Biochemist: The target is a bacterial RNA polymerase sigma factor 70 region 4 type 2 domain-containing protein: MSAVIASEAARARMMMEQLPEKQRLAIAFRIDEGMSFREVGEMIGSSESAARVNYFHGIRRLRDLME

The starting binder is an antibody Fv: VH: QVQLKESGPGLVAPSQSLSITCTVSGFPRPIYFDSWIRQPPGKGLEWLGVIISDGFTSYNSAFLSRLSISKDNSKSQVFLKMNSLQTDDTAIYYCVRDEGADDNVWGAGTTVTVSS VL: DVLMTQTPLSLPVSLGDQASISCRSSQSLLDSDGDNYLEWYLQKPGQSPQLLIYKGSNRRSGVPDRFSGSGSGTDFTLKINRVEAEDLGLYYCFQTLDIPYTFGGGTKLEIK

Predicted starting complex, target first:
């Protein structure tokens, strides 16, 4: 595994802590737990549509923080 | 730094399927969004859907039943497939890569005409 | 879906004039992160759209400072302080708060 790839993954995990809670949780439930967006919505107290928005906003914000 | 080029069929008959390939050159950032956007004559711009660098997709619900977006990372290609074309699907189709808040790149677009 | 209403549809100007284009959304584009998820694009004749303003008010690198974006929530304005010939074309606002992402209807900036 490239040291650059491992470094970026470690940095991404650090930046996750800076996200708003619902965005961070949406990413974690989707990626770490493999949940559908409906299930993510149930876990964070939102609709499936809002869960999708939180996931996308979270990923976009994570990208911006890693810049 | 990245460049995008769409390749499509030009002319398609009604009720048939559309396939467009977006070829991306340049070095990708770790997190990016690839969208498809179309511009019908006289109607402005219409967002169709997105594929995230991790492979998950989201679609405009108006097209959900007949649209799919996929990619092949080994070839640096993103694909649009749309079924059941009608004449009002005539448009310029663009692929767009978003690698940051001020870092998006549009392809030049490919014109698709749906006519019998 | 978030409806984006753009006015005017056509904006005739003389070179050197100030131009102002309005964009209104059917719901707030201001998110809990404090950012407005609103972009402005210019499409010159025969070209793809190009990003001018992101997050409501930030100029893309390389965009002249005669372009400014303002507003928050549901009401946004693009201003061009001294219109030049290369500024002519179609302007679009675009929201990326909620899926499907949606564009305004466009404003054609053209010579009187």
């Amino acid at each position: 595994m490239s040291a650059v790839i491992a470094s970026e993954a470690a940095r991404a995990r650090m930046m996750m802590e800076q996200l708003p809670e619902k965005q961070r949780l949406a990413i974690a439930f989707r990626i770490d737990e493999g949940m559908s967006f409906r299930e993510v919505g149930e876990m964070i107290g939102s609709s499936e549509s809002a869960a999708r928005v939180n996931y996308f906003h979270g990923i976009r914000r994570l990208r911006d923080l890693m810049e | 730094q990245v460049q995008l080029k769409e390749s499509g069929p030009g002319l398609v008959a009604p009720s048939q399927s559309l396939s467009i390939t977006c070829t991306v050159s340049g070095f990708p950032r770790p997190i990016y969004f690839d969208s498809w956007i179309r511009q019908p004559p006289g109607k402005g711009l219409e967002w169709l859907g997105v594929i995230i660098s991790d492979g998950f997709t989201s679609y405009n619900s108006a097209f959900l039943s007949r649209l799919s977006i996929s990619k092949d990372n080994s070839k640096s290609q993103v694909f649009l497939k749309m079924n059941s074309l009608q004449t009002d699907d005539t448009a310029i189709y663009y692929c767009v890569r978003d690698e940051g808040a001020d870092d998006n790149v549009w392809g030049a677009g490919t014109t698709v005409t749906v006519s019998s | 879906d978030v409806l984006m209403t753009q006015t005017p549809l056509s904006l005739p100007v003389s070179l050197g004039d100030q131009a102002s284009i309005s964009c209104r959304s059917s719901q707030s584009l201001l998110d809990s992160d404090g950012d407005n998820y609103l972009e402005w694009y210019l499409q010159k004749p025969g070209q793809s759209p190009q990003l001018l303003i992101y997050k409501g008010s930030n100029r893309r690198s390389g965009v002249p400072d005669r372009f400014s974006g303002s507003g928050s929530g549901t009401d946004f304005t693009l201003k061009i302080n001294r219109v030049e010939a290369e500024d002519l074309g179609l302007y679009y606002c675009f929201q990326t708060l909620d899926i499907p992402y949606t564009f305004g209807g466009g404003t054609k900036l053209e010579i009187k």

How does it sit on the target?

Structural biologist: Its heavy chain, HC, lies against the target helix carrying Y55, F56, I59, R60 and R63, while its light chain, LC, meets target F56, H57, R60 and R61. Every structure and outcome here is a computer prediction, with no experiment behind it. Binder residues carry HC or LC, unprefixed residues are the target's, and numbering runs sequentially along each chain.

Biochemist: HC I31 rests on R63, and LC Y101 grazes R60. What happens with HC I31G and LC Y101W?

Structural biologist: The pair is predicted to impair binding, so the starting design remains the parent, on which variants are built. LC W101 reaches F56, but HC G31 only brushes I59, and HC D54 loses its hydrogen bond to Y55. Either the missing isoleucine or the bulkier ring could be responsible.

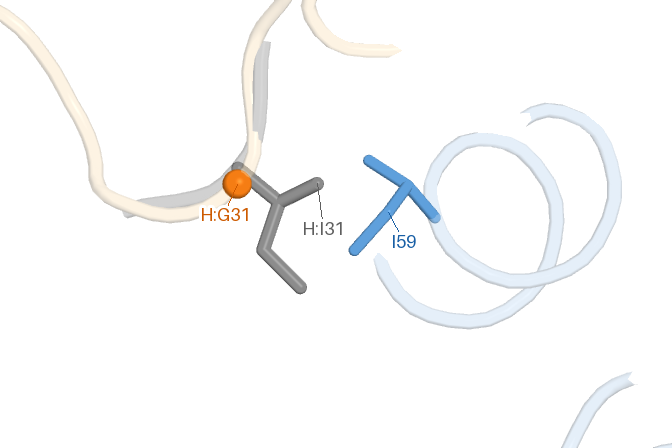
HC I31G near I59, with the old binder laid onto the new pose, the old side chain gray, the new one orange and target residues blue. Only one of the repeated predictions is pictured each time, with dashes for its possible hydrogen bonds; a bond that most other predictions lack is treated as absent in the text.

Biochemist: HC D98 holds R63 through a salt bridge and a backbone hydrogen bond, and HC A101 skims R63 and D64. What about HC D98S with HC A101V?

Structural biologist: This is a far poorer predicted binder and is dropped. It has no reliable pose from which to read contacts. Serine may offer the target too little, or branched valine may crowd the loop.

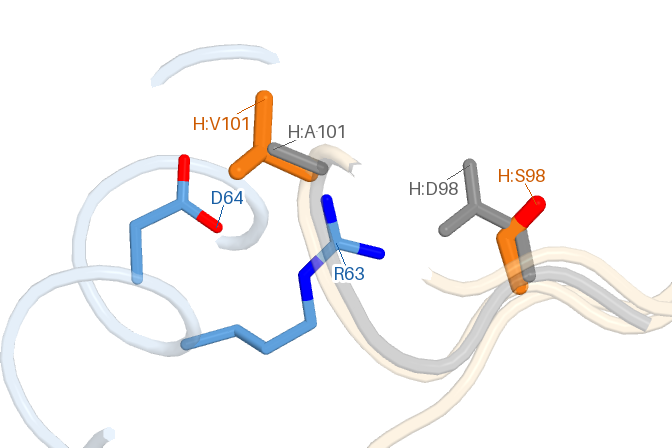
HC D98S and HC A101V near R63 and D64, with the variant laid onto the parent's pose.

Biochemist: LC L97 lies against H57 and makes a backbone hydrogen bond to it. How does LC L97I fare?

Structural biologist: It is predicted to be harmless, and the parent stays. Isoleucine hardly reaches H57, which suggests that those two contacts contribute little.

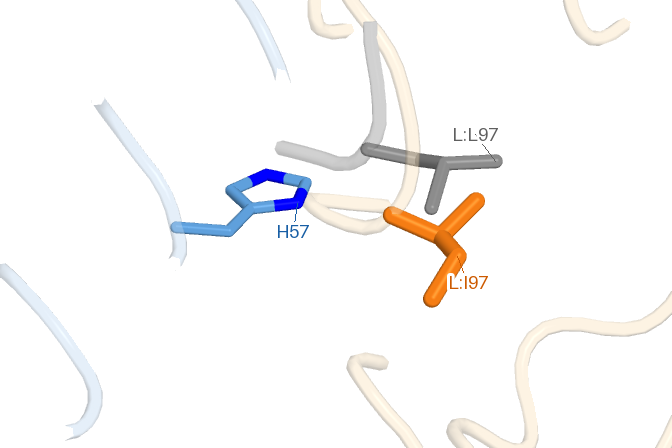
LC L97I beside H57.

Biochemist: LC S32 has no stable target contact, and LC I99 leans on F56. What do LC S32D and LC I99F do?

Structural biologist: They are predicted to improve binding, and both enter the parent. LC F99 covers V53 as well as F56, while LC D32 finds no steady partner. HC F56 also moves from R30 to target F37, R52 and F56. Broader hydrophobic packing may explain the gain, though neither replacement is tested alone.

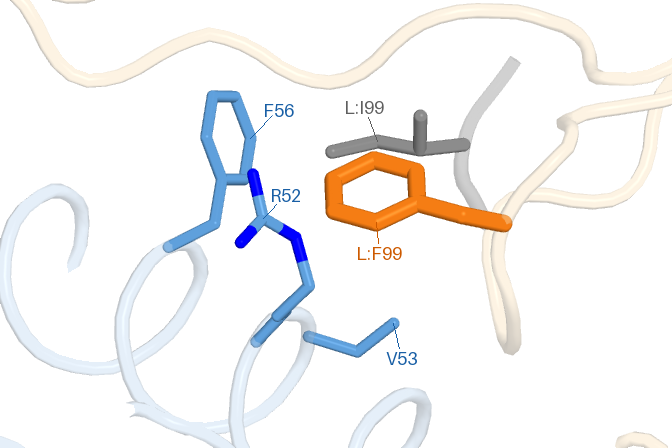
LC I99F with R52, V53 and F56.

Biochemist: HC E99 only brushes R63. What if HC E99D shortens it?

Structural biologist: Predicted binding is about the same, so the parent is unchanged. Aspartate keeps the charge and the glancing contact. A hydrogen bond from LC Y101 to H57 disappears, apparently at little cost.

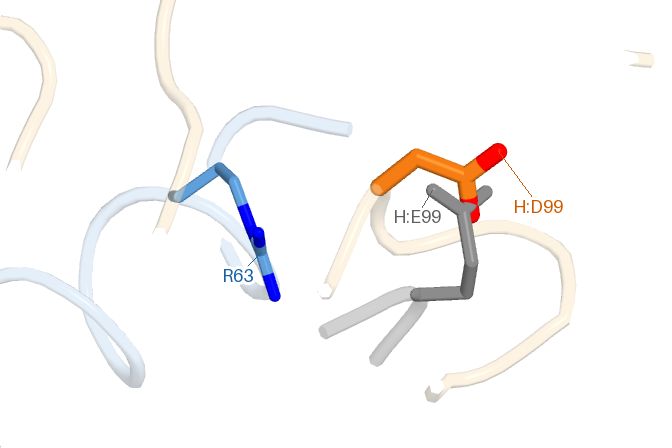
HC E99D beside R63.

Biochemist: LC T96 makes a backbone hydrogen bond to H57, and LC F99 covers V53 and F56. How about LC T96L with LC F99Y?

Structural biologist: The combination is predicted to be harmful and is set aside. Both positions keep those contacts, but HC F56 leaves R52 and returns to R30. The larger leucine or the added hydroxyl may nudge the interface out of its earlier fit.

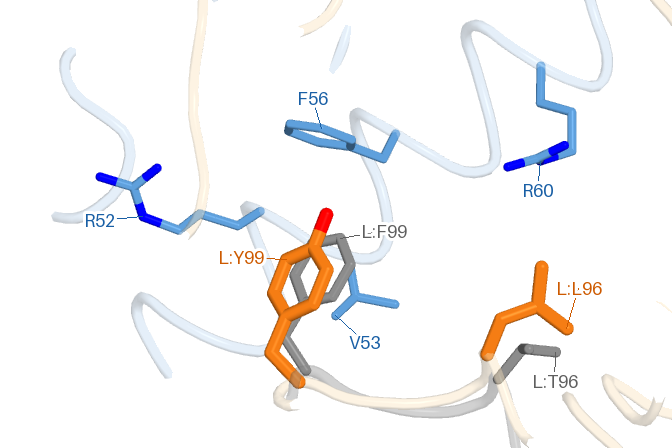
LC F99Y and LC T96L with R52, V53, F56 and R60.

Biochemist: HC F33 nestles among F56, I59, R60 and R63. What comes of HC F33Q together with LC F99L, which replaces the ring on V53 and F56?

Structural biologist: They are predicted to impair binding severely, and neither is kept. No dependable pose emerges. I suspect that polar glutamine cannot replace a ring packed among four target residues, but the leucine may contribute too.

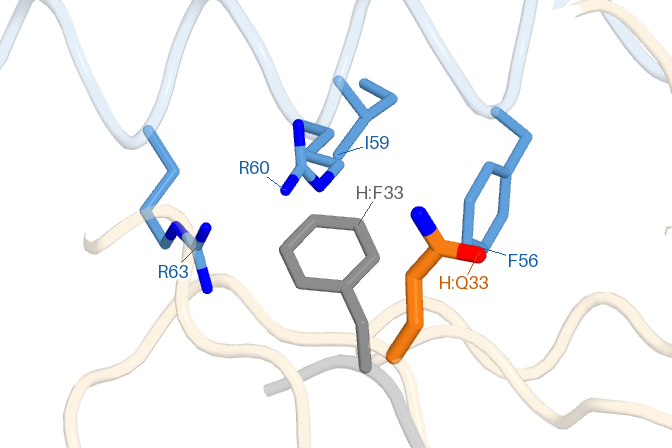
HC F33Q with F56, I59, R60 and R63, with the variant laid onto the parent's pose.

Biochemist: HC A101 now skims R60 and D64, and LC T96 has its backbone bond to H57. What about HC A101S and LC T96A?

Structural biologist: They are predicted to be harmless, leaving the parent in place. HC S101 skims the same residues, and LC A96 only grazes H57. Small side chains seem acceptable at both sites.

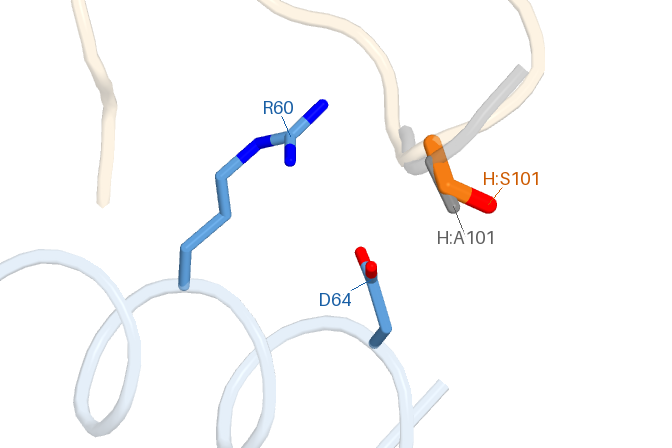
HC A101S near R60 and D64.

Biochemist: HC D34 has no lasting target contact, and LC D98 lightly touches S49 and V53. What follows from HC D34V and LC D98N?

Structural biologist: Predicted binding hardly changes, and neither is carried forward. HC V34 still lacks a partner, LC N98 brushes V53, and LC Y37 gains a hydrogen bond to R61. Neither acid had a salt bridge to the target, which may be why both can go.

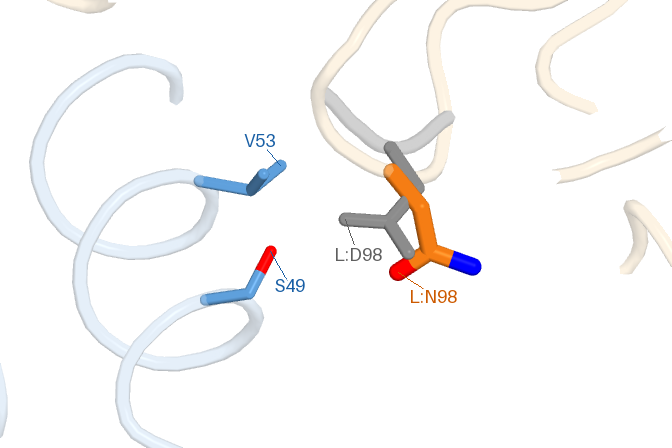
LC D98N near S49 and V53.

Biochemist: HC S58 just reaches R52, and LC L97 now only grazes V53 and H57. How do HC S58E and LC L97R fare?

Structural biologist: This variant is a better predicted binder and becomes the parent. HC E58 forms a salt bridge with R52, while LC R97 stays peripheral. LC D32 also pairs with K22, and LC D33 and LC Y37 hydrogen-bond to Q23. Glutamate's reach and charge plausibly suit R52, but the credit cannot be divided between the replacements.

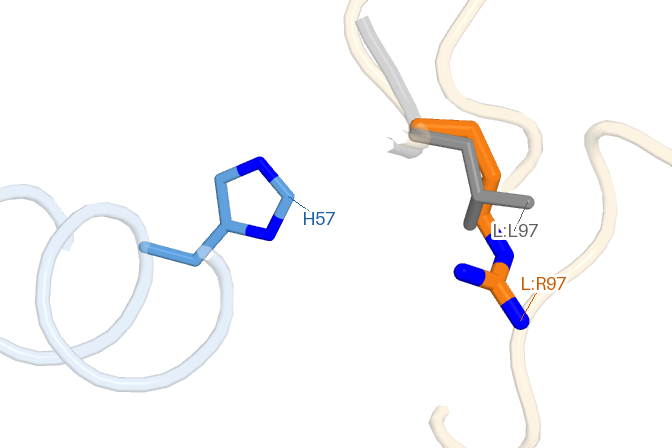
LC L97R beside H57.

Biochemist: HC D54 hydrogen-bonds to Y55. What does HC D54Y do?

Structural biologist: It is predicted to be harmful, so aspartate stays. Tyrosine finds no stable contact, and both HC F56 and HC T57 lose their hold on R52. A short acceptor for the Y55 hydroxyl probably helps position this whole loop.

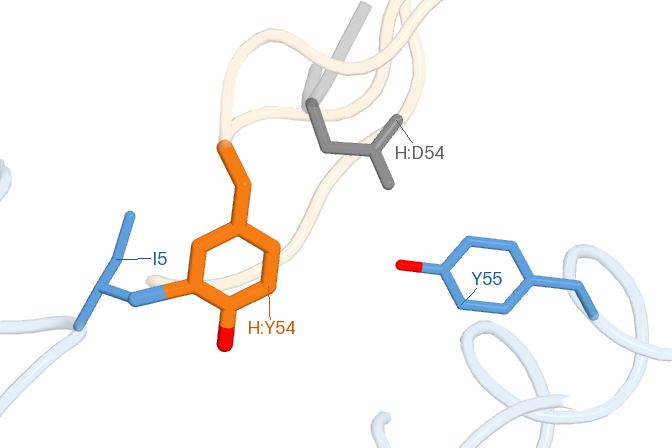
HC D54Y with I5 and Y55.

Biochemist: HC F33 still sits among F56, I59, R60 and R63. LC Y37 rests on H57 and hydrogen-bonds to Q23 and R61. What about HC F33Y with LC Y37R?

Structural biologist: That is a much poorer predicted binder, with no trustworthy pose, and it is discarded. The added hydroxyl may not fit the snug site of HC F33, or the arginine may be repelled by R61. Both could apply.

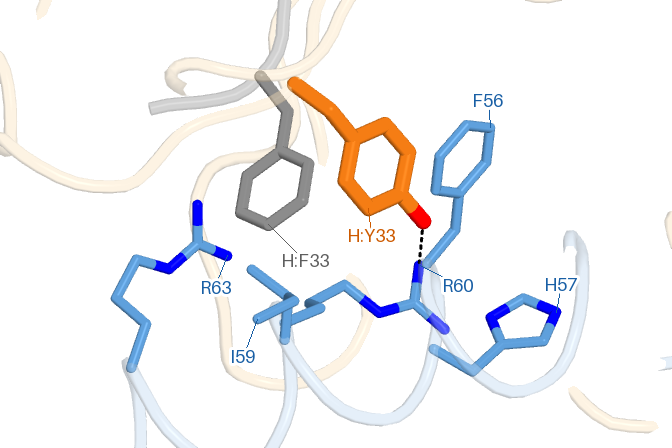
HC F33Y with F56, H57, I59, R60 and R63.

Biochemist: HC Y32 brushes R63. HC D98 now lies against R60, forms salt bridges with R60 and R63, and keeps its backbone bond to R63. What happens with HC Y32W and HC D98Y?

Structural biologist: The pair is predicted to be harmless, though it is not adopted. HC W32 still brushes R63, HC Y98 lies against R60 and D64 and hydrogen-bonds to D64, and HC I31 gains a backbone bond to R63. These contacts may offset the lost salt bridges, so charge alone is unlikely to explain the earlier variant containing HC D98S.

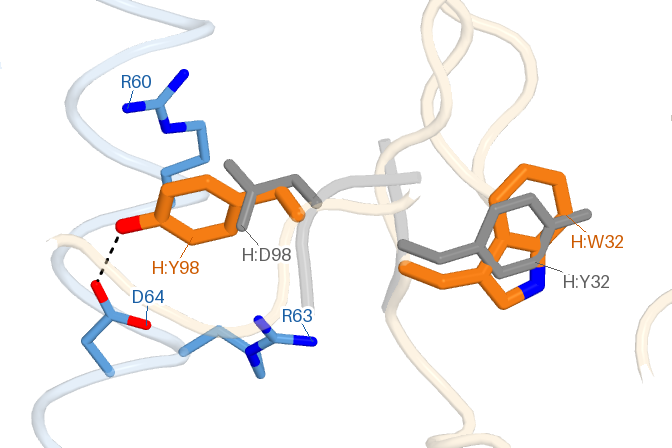
HC D98Y and HC Y32W with R60, R63 and D64.

Biochemist: LC D33 touches P20, hydrogen-bonds to Q23 and forms a salt bridge with R61. How does LC D33N compare?

Structural biologist: It is predicted to impair binding, so the parent stands. Asparagine lies against P20 and R61 and bonds to the backbone of Q18, but cannot make a salt bridge. Although LC D31 picks up R61, other contacts go, including the packing of HC D98 against R60. With the size nearly unchanged, the lost charge is the likely cause.

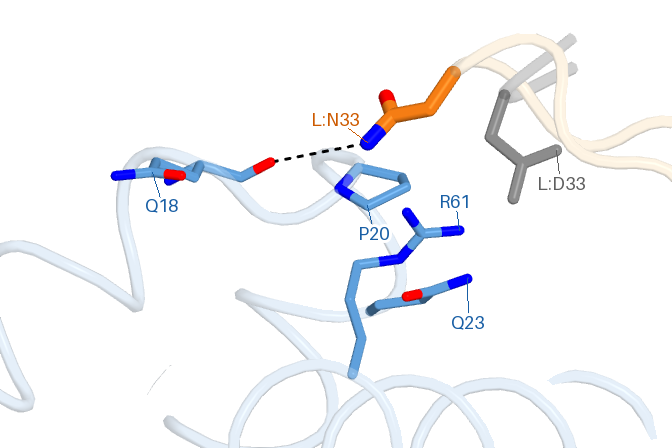
LC D33N with Q18, P20, Q23 and R61.

Biochemist: LC F99 now spans R52, V53 and F56. What about LC F99N?

Structural biologist: Predicted binding is much the same, and phenylalanine stays. Asparagine merely grazes S49 and V53, but HC I52 reaches I59 and LC E39 forms a salt bridge with R60. Those may compensate, and the ring appears dispensable in this parent.

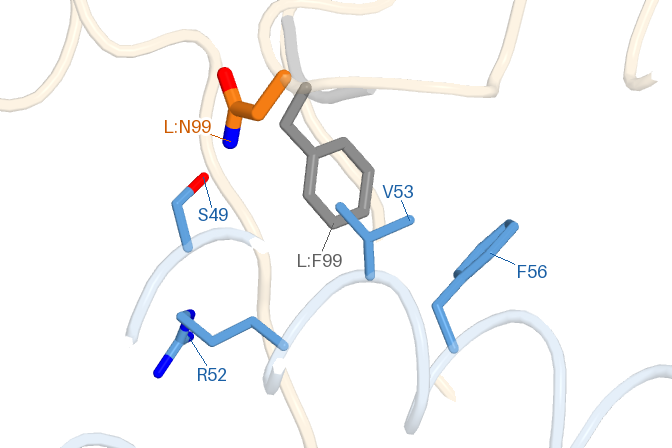
LC F99N with S49, R52, V53 and F56.

Biochemist: LC D35 also has a salt bridge with R61. What if LC D35E lengthens it?

Structural biologist: That is predicted to be harmless, and the parent is retained. Glutamate scarcely touches R61, and LC D33 loses its bond to Q23. This bridge may matter little because LC D33 still pairs with R61.

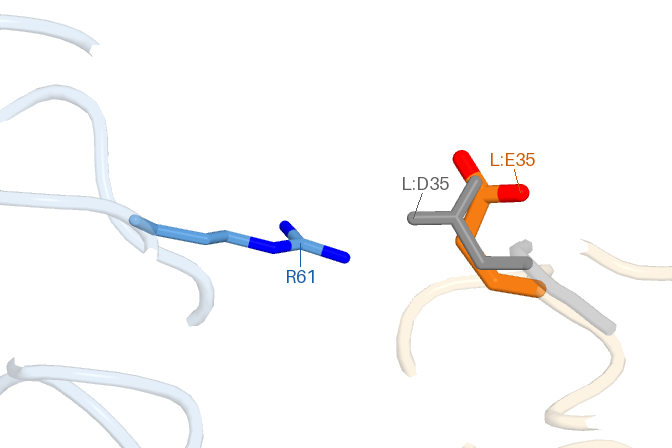
LC D35E beside R61.

Biochemist: LC T96 retains its backbone bond to H57, and LC F99 its packing against R52, V53 and F56. How about LC T96L with LC F99Q?

Structural biologist: This is a poorer predicted binder and is not kept. LC L96 preserves the bond, LC Q99 only skims F56, and HC T57 loses its backbone bond to R52. Both variants with LC T96L fall behind, whereas LC F99N is tolerated, so I suspect leucine's bulk, although it is never tested alone.

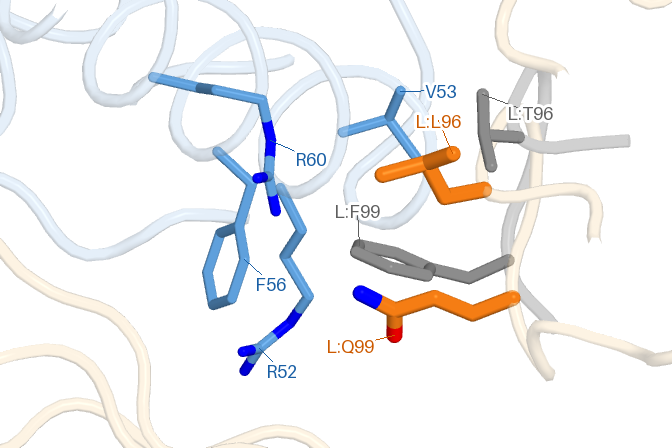
LC F99Q and LC T96L with R52, V53, F56 and R60.

Biochemist: LC Y101 now rests against F56. What does LC Y101F do?

Structural biologist: It is predicted to be helpful and is carried forward. The ring stays on F56, HC R29 gains a salt bridge with D64, and LC K55 no longer sits close to the like-charged R61. The links from LC D32 to K22 and LC D33 to Q23 are lost. Removing the hydroxyl may suit the hydrophobic surroundings, though the ring's own contacts do not explain the gain.

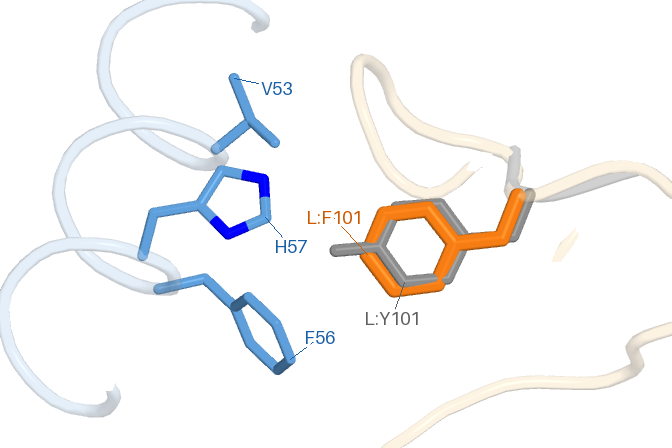
LC Y101F with V53, F56 and H57.

Biochemist: Which design is the best overall?

Structural biologist: That variant, a far better predicted binder than the start, with a confidently modelled interface. It combines HC S58E with LC S32D, LC L97R, LC I99F and LC Y101F: VH: QVQLKESGPGLVAPSQSLSITCTVSGFPRPIYFDSWIRQPPGKGLEWLGVIISDGFTEYNSAFLSRLSISKDNSKSQVFLKMNSLQTDDTAIYYCVRDEGADDNVWGAGTTVTVSS VL: DVLMTQTPLSLPVSLGDQASISCRSSQSLLDDDGDNYLEWYLQKPGQSPQLLIYKGSNRRSGVPDRFSGSGSGTDFTLKINRVEAEDLGLYYCFQTRDFPFTFGGGTKLEIK

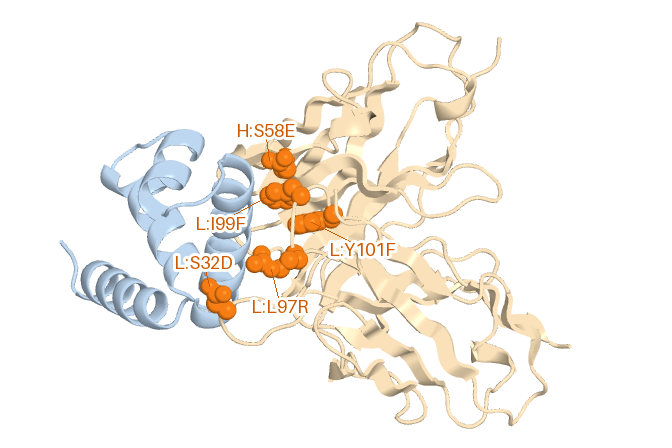
The whole final complex, with the target pale blue, the binder pale orange and side chains that differ from the start as orange spheres.

Biochemist: So what does this target want from a binder?

Structural biologist: The predictions favor hydrophobic packing around target F56 and I59, bordered by acids facing the arginines. HC F33, HC I52, HC F56 and LC F101 supply that packing, with phenylalanine preferred to tyrosine at LC 101. LC F99 joins in, though asparagine serves about as well.

At the border, they favor aspartate at LC 33 for R61 and at HC 54 for Y55, each supported by a single replacement. HC E58 pairs with R52 and LC Y37 bonds to Q23 and R61, but their evidence comes from paired replacements. HC 98 can meet R60 with either aspartate or tyrosine.

They argue against neutralizing LC D33 or putting a bulky ring at HC 54. Less certainly, since these changes never come alone, they disfavor a more polar residue at HC 33, arginine at LC 37, leucine at LC 96, HC D98S with HC A101V, and HC I31G with LC Y101W.